Walking a nanobody across the surface of a bacterial RNase A-like toxin domain

The target is the CdiA-CT RNase A domain-containing protein from Alcaligenaceae, a family of bacteria; the sequence shown may be only one domain of it. CdiA proteins are known for carrying toxic C-terminal domains into neighboring bacterial cells.

Target sequence: MTAFCVFGITEPLARKSAEAASKTWLAKMSSQERAEVTAATVDAWIRDRTAEMLKNGKPKQVSAAFDAPQFAEDWIALAKRTVKARGLRVMVRGEKTDRHGATVISKRTKRPVIAWVPYQP

The binder is a nanobody, a single antibody domain that usually grips its target with three loops, CDR1, CDR2 and CDR3. Its residues are numbered sequentially along the chain, not by an antibody scheme.

Starting nanobody: QVQLVESGGGLVQAGGSLRLSCAASGSIGEIIVMGWYRQAPGKERELVAAILSERLIVYADSVKGRFTISRDNAKNTVYLQMNSLKPEDTAVYYCNFELESDDPYSVKPDDYWGKGTPVTVSS

Predicted structure:
């Protein structure tokens, strides 16, 4: 089954990821140490991390998988009018290639590695 | 396949200093938190220090004022400067990286651990 999705960076997902990381971070502190950390400092980090992801973050899967590329294209159109986003691109399950275009072969299975690769209609 | 490689451990007299470092070997995703833990024989592993940003650093009470954590994002490397070492600092020190998950619907970071570097502080 051929599968399609969208890769990119979206502000809501980047913010949600930064919020989760800050919560994991705060959980490392004792109650006394946590009282010394201001909410403003954590909020500033979340804001700055989210902005950095939008500017320079590595694109990653931001949508569910679809059965046809049209659904991924419709998802991109919706995202562009509703959220801040960067680098939105349709991806397809296919044979991974290296930077020189050669097929990547799994050392374990001796078969092509299957991954999300750019879709080219 | 990512491995974290610690270095800088060893034997030192009380009052001395050591600088630990830890870097990822190979390609690794976005590193969110870098940290150091330690485990002495017969004890539970405990947090020593962790860094989210230069303004968001936590230290165990037992090392505050003596240890300093820092990170170099360009090199995917974390450091621990250990000053005024005491015999009770003797332990195996492990680095830990928390990475952004590859799962687009998961917000829980993935954990990676080093194999550990022993530190012995003699009286």
């Amino acid at each position: 089954m051929t599968a399609f999705c969208v890769f990119g960076i979206t502000e809501p997902l980047a913010r949600k990821s930064a919020e989760a990381a800050s919560k994991t971070w705060l959980a490392k502190m004792s109650s006394q140490e946590r009282a010394e950390v201001t909410a403003a400092t954590v909020d500033a980090w979340i804001r700055d991390r989210t902005a950095e992801m939008l500017k320079n973050g590595k694109p990653k899967q931001v949508s569910a998988a679809f059965d046809a590329p049209q659904f991924a294209e419709d998802w991109i159109a919706l995202a562009k009018r509703t959220v801040k986003a960067r680098g939105l691109r349709v991806m397809v399950r296919g044979e991974k290639t290296d930077r020189h275009g050669a097929t990547v072969i799994s050392k374990r299975t001796k078969r092509p590695v299957i991954a999300w690769v750019p879709y080219q209609p | 396949q990512v491995q974290l490689v610690e270095s800088g451990g060893g034997l030192v007299q009380a009052g001395g200093s050591l600088r630990l470092s830890c870097a990822a070997s190979g390609s690794i995703g976005e590193i969110i938190v870098m940290g150091w833990y330690r485990q002495a024989p017969g004890k539970e592993r405990e947090l020593v220090a962790a860094i989210l940003s230069e303004r968001l650093i936590v230290y165990a009470d037992s090392v505050k004022g003596r240890f300093t954590i820092s990170r170099d994002n360009a090199k995917n490397t974390v450091y621990l400067q250990m000053n005024s070492l005491k015999p009770e600092d003797t332990a195996v020190y492990y680095c830990n990286f928390e990475l952004e998950s590859d799962d687009p619907y998961s917000v829980k970071p993935d954990d990676y651990w080093g194999k550990g570097t022993p530190v012995t502080v003699s009286s």

The site lies mostly on target helices. Two tryptophans, W25 and W45, offer broad aromatic surfaces, with A20, A21 and T41 also on these helices. Around them lie basic residues, including K28 and R49, with K58 and K60 on a loop. Acidic residues such as E36, D48 and E52 are mixed in, so a charge that suits one spot may be unwelcome at another.

Everything below, structures and outcomes alike, comes from computer prediction and has not been tested in the laboratory. The starting nanobody had no reliably placed pose, so the earliest mutants cannot be explained from contacts. Each mutant is compared with the parent, meaning the best design up to that point.

1. The first mutation, E100S, replaced a glutamate in CDR3 with serine. Predicted binding was reduced, and the parent stayed as it was. Neither version had a dependable pose, so no contact accounts for the drop. Serine is smaller and has no charge; losing a negative charge near a target rich in lysine and arginine is one possible reason.

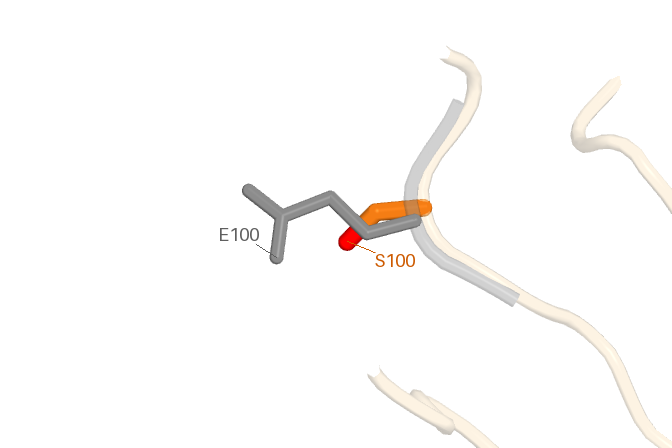
E100S in close-up, with the old side chain in gray and the new one in orange; target residues are colored blue in these views, but none is close enough to be drawn here. Throughout, dashed lines are the polar contacts of just the one model drawn; the description keeps to bonds found in a majority of the models.

2. V33W put a large aromatic ring in place of a compact valine in CDR1. The mutation was predicted to be damaging, so V33 was kept. Again there was no trustworthy pose before or after. The much greater bulk of tryptophan may have been hard to accommodate, but that is a guess from size alone.

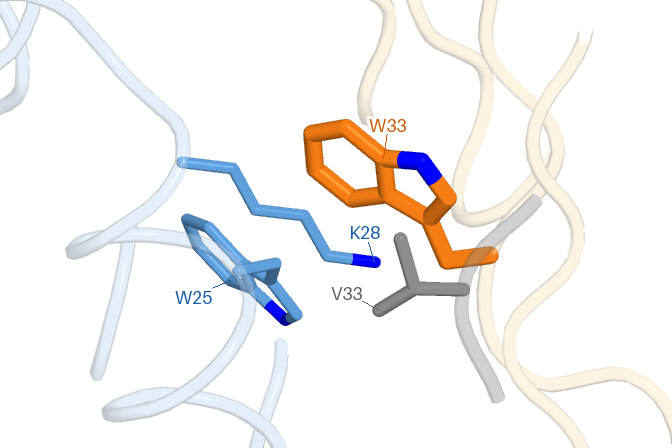
V33W in close-up, with target residues W25 and K28.

3. L52M exchanged one hydrophobic side chain for another in CDR2. It was predicted to be tolerated: the mutant scored about level with the parent, which was retained. No reliable contacts were available for either residue. Leucine and methionine are similar in size and both nonpolar, which fits the small effect.

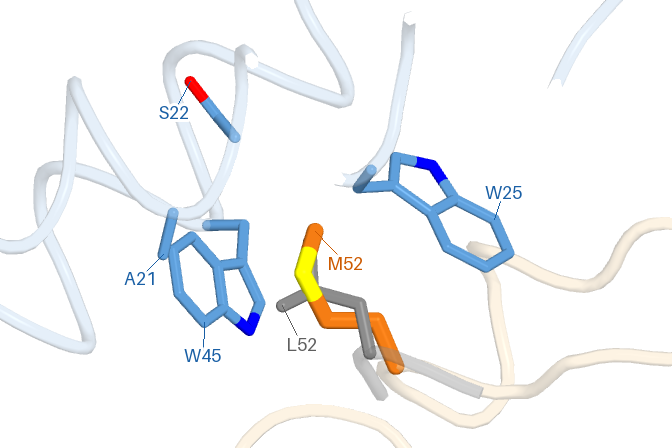
L52M in close-up, with target residues including W25 and W45.

4. L52V tried a shorter hydrophobic side chain at the same CDR2 position. This mutant scored below the parent, and L52 remained. The pose was still too uncertain to show what was lost. Valine keeps the nonpolar character but has less reach, so reach may matter here as well as greasiness.

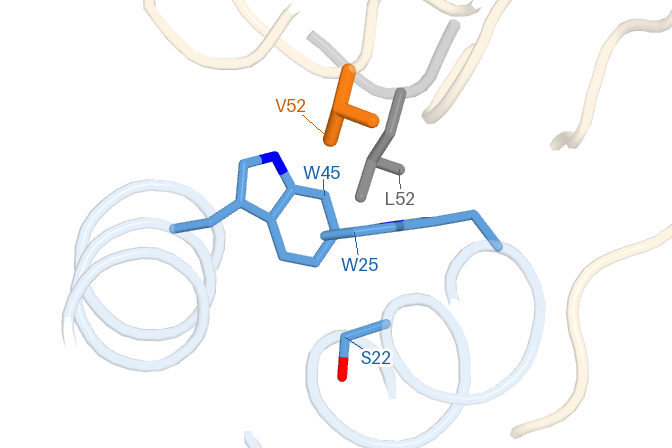
L52V in close-up, with target residues S22, W25 and W45.

5. Y105N replaced an aromatic tyrosine in CDR3 with a small polar asparagine. Predicted binding was improved, and N105 was carried forward into a new parent. Contacts could now be read in the model, yet N105 itself made no steady one with the target. The contacts therefore don't explain the gain.

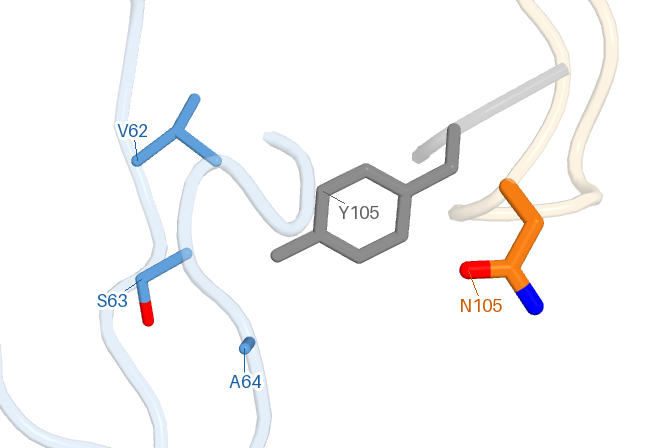
Y105N in close-up, with target residues V62, S63 and A64.

6. L52W returned to CDR2, now in the parent carrying N105. It was predicted to be strongly damaging and was dropped. In the parent, L52 rested against the target's W25 and W45; with W52, the model no longer gave a reliable pose. Tryptophan is also hydrophobic, so lost greasiness is an unlikely cause. Its large, rigid ring system may simply not fit where leucine did.

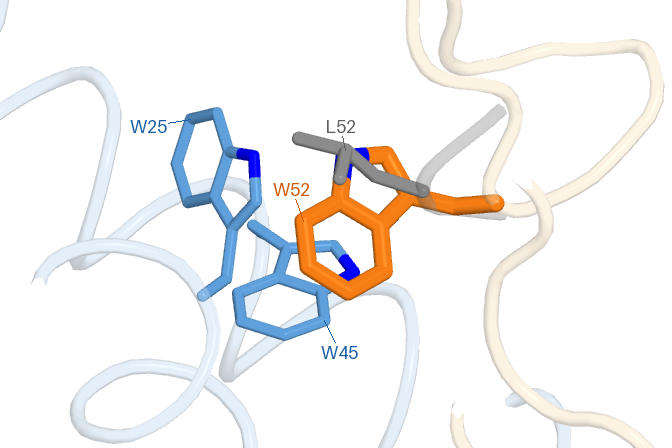
L52W in close-up, laid onto the earlier design's pose, with target residues W25 and W45.

7. G29S added a small hydroxyl-bearing side chain in CDR1, where glycine has none. The mutant scored above the parent, so S29 joined N105 in the new parent. Neither G29 nor S29 held a steady contact with the target, so the interface offers no direct reason for the improvement.

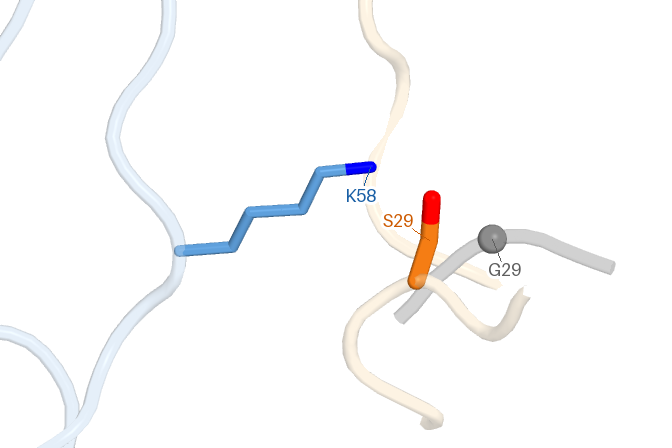
G29S in close-up, with target residue K58.

8. I57A cut a branched hydrophobic side chain in CDR2 down to a single methyl group. Predicted binding was sharply reduced, and I57 stayed. In the parent, I57 only grazed W25, and with A57 the reliable pose was gone. So slight a contact seems too little to explain so large a loss; the missing bulk may have mattered to the loop itself.

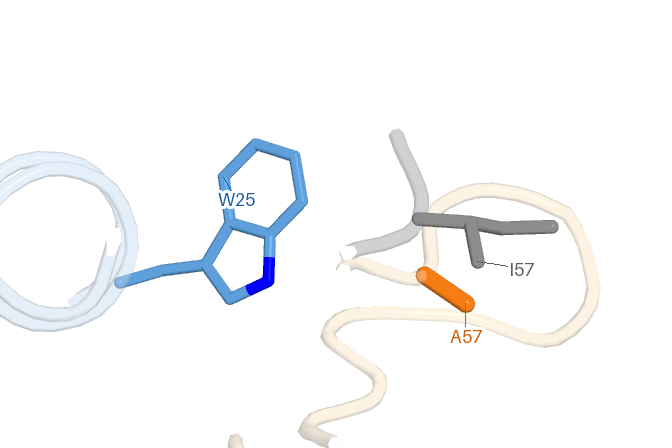
I57A in close-up, with target residue W25.

9. E30Y exchanged a negatively charged CDR1 side chain for an aromatic one. It was predicted to be damaging, and the parent kept E30. The glutamate had lain against M53, whereas Y30 lay against R49. Elsewhere, A50 of the binder lost its packing on K28, and the backbone of S101 lost its hydrogen bond to K60. Those losses may outweigh whatever the new ring gained.

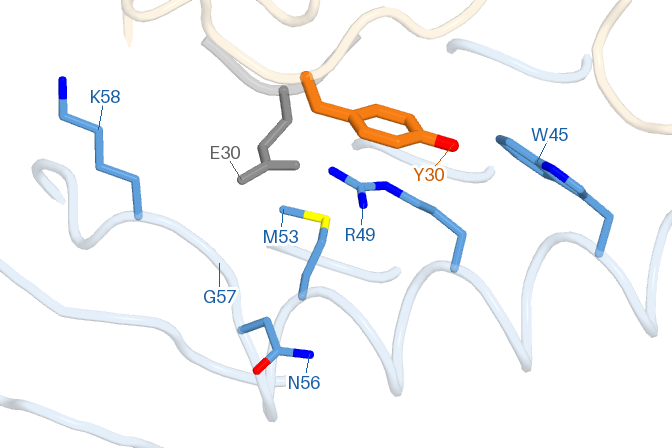
E30Y in close-up, with target residues including R49 and M53.

10. S101N enlarged a polar side chain in CDR3. Predicted binding was essentially unchanged, and S101 was retained. In both versions, the backbone of residue 101 made a hydrogen bond to the target's K60. Because that bond doesn't depend on the side chain, it is reasonable that swapping one polar group for another made little difference.

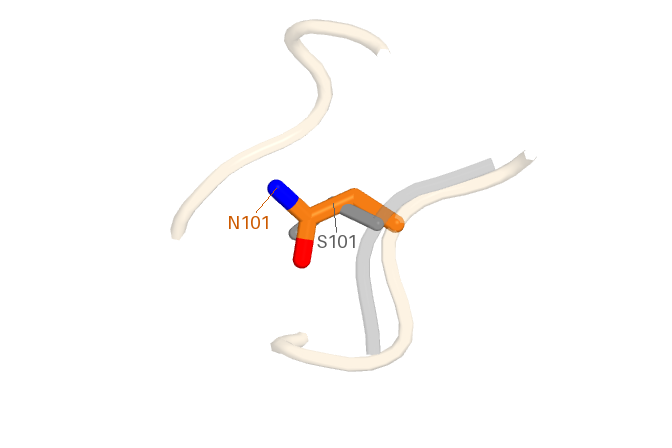
S101N in close-up; no target residue is close enough to be drawn.

11. L52K placed a positive charge at the CDR2 position that faces the tryptophans. It came out about even with the parent, which still kept L52. K52 held its packing on W25 but lost W45. I32 also gave up contacts with A21 and W45, and L56 gave up T41, while E100 gained packing on M53. Lysine's long hydrocarbon chain can still lie against an aromatic ring, which may be why the change was tolerated.

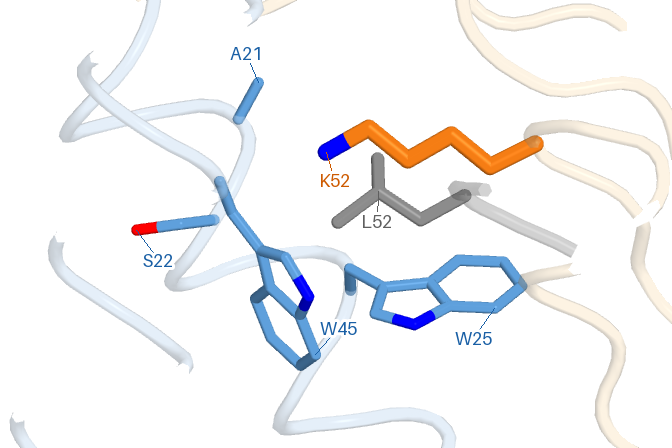
L52K in close-up, with target residues including W25 and W45.

12. E100K reversed the charge at a CDR3 position, from negative to positive. This was predicted to be severely damaging, and E100 was kept. In the parent, E100 formed salt bridges with the target's R49 and K60. With K100, no reliable pose remained. The likely reason is that a lysine would repel the two basic residues that the glutamate had attracted.

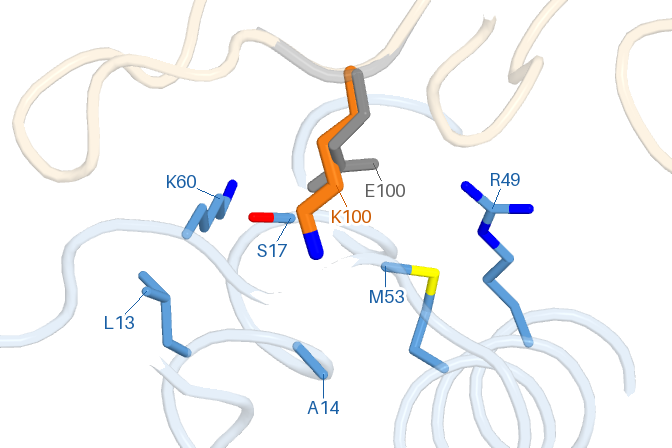
E100K in close-up, laid onto the earlier design's pose, with target residues including R49 and K60.

13. L52Y tested a second aromatic side chain at this CDR2 position. The mutant scored far below the parent and was set aside. L52's packing on W25 and W45 gave way to a model without a dependable pose. As with W52, a bulky, rigid ring may be a poor fit, even though the flexible K52 was tolerated.

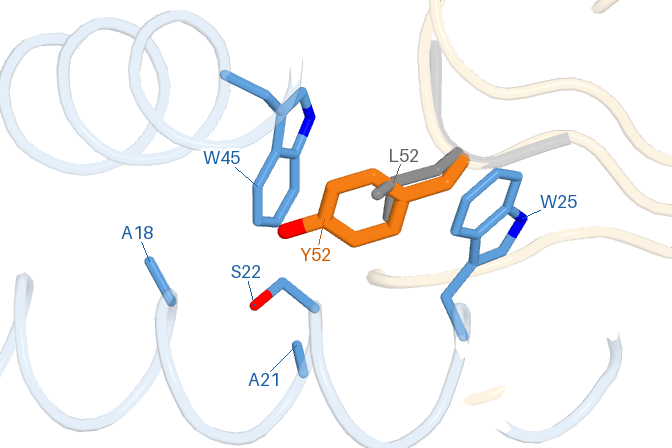
L52Y in close-up, laid onto the earlier design's pose, with target residues including W25 and W45.

14. L56K introduced a positive charge elsewhere in CDR2. Predicted binding fell steeply, so L56 stayed. The leucine had packed on W25, T41 and W45, and with K56 the reliable pose disappeared. A charged group is probably costly to bury among these largely nonpolar contacts. That K52 was tolerated shows how much the answer depends on position.

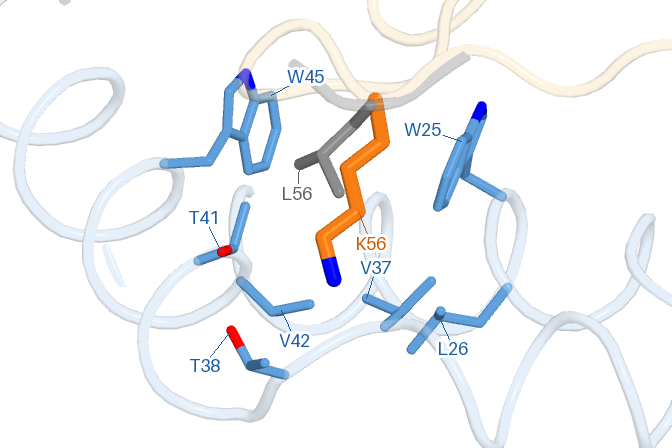
L56K in close-up, laid onto the earlier design's pose, with target residues including W25, T41 and W45.

15. I57L kept a hydrophobic side chain of the same size in CDR2 but changed its branching. It was predicted to be advantageous, and L57 was carried forward with N105 and S29. The pose shifted, and L57 itself had no steady contact, where I57 had only grazed W25. I32 gained packing on R49, Y37 on K28 and L47 on M29. In exchange, Y37 lost a hydrogen bond to K28, A50 its packing on K28, and L52 its packing on W45. The new packing may account for the gain, but the trade is too mixed to be sure.

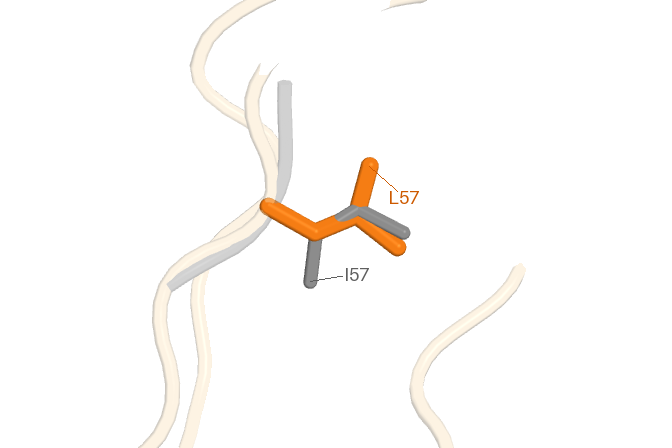
I57L in close-up, with the old binder laid onto the new pose; no target residue is close enough to be drawn.

The last mutant is the best design overall. It carries Y105N, G29S and I57L, and its predicted binding is far better than that of the starting nanobody.

Best nanobody: QVQLVESGGGLVQAGGSLRLSCAASGSISEIIVMGWYRQAPGKERELVAAILSERLLVYADSVKGRFTISRDNAKNTVYLQMNSLKPEDTAVYYCNFELESDDPNSVKPDDYWGKGTPVTVSS

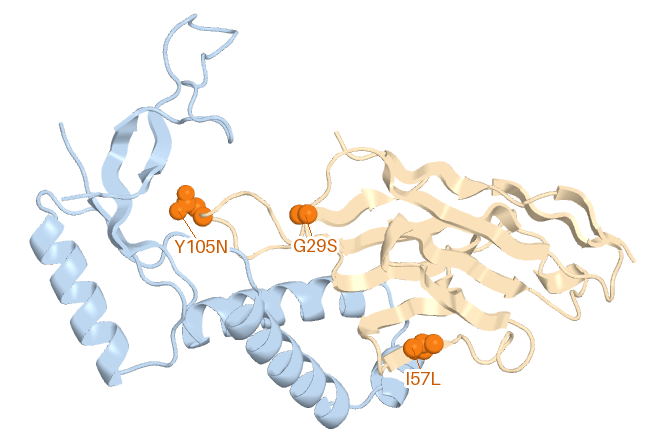
The whole complex, with the target in pale blue, the binder in pale orange and the side chains that differ from the start as orange spheres.

Its modelled interface, held with moderate confidence, shows what this target wants from a binder. The predictions favor a hydrophobic center in CDR1 and CDR2: V33 and L52 pack on W25, I32 on A21 and W45, and L56 on T41. At 52, leucine, methionine and lysine scored alike, valine did worse, and tryptophan and tyrosine did much worse, so a fairly long, flexible chain is the safer choice. At 56, keep leucine and avoid lysine. At 57, leucine scored above isoleucine and alanine far below it, though direct contact doesn't explain why. Tryptophan at 33 is best avoided, with the caution that it was tried before any reliable pose existed.

Around that center, the predictions favor acidic side chains facing the target's basic residues. E100 pairs with R49 and K60, E98 and D111 with K28, and E30 with R49. Losing the charge at 100 was harmful, and reversing it was worse. Tyrosine was a poorer choice than glutamate at 30. More acid is not always better, however: E30 also sits near the target's E52, and D61 near E36. One basic residue, R55, is well placed because it meets D48.

At the edge of CDR3, N105 makes a hydrogen bond to Q61 in this final pose, which suits the preference for asparagine over tyrosine, although that bond was not steady when the mutation first appeared. Residue 101 accepts serine or asparagine. Serine is preferred to glycine at 29, for reasons the contacts leave open.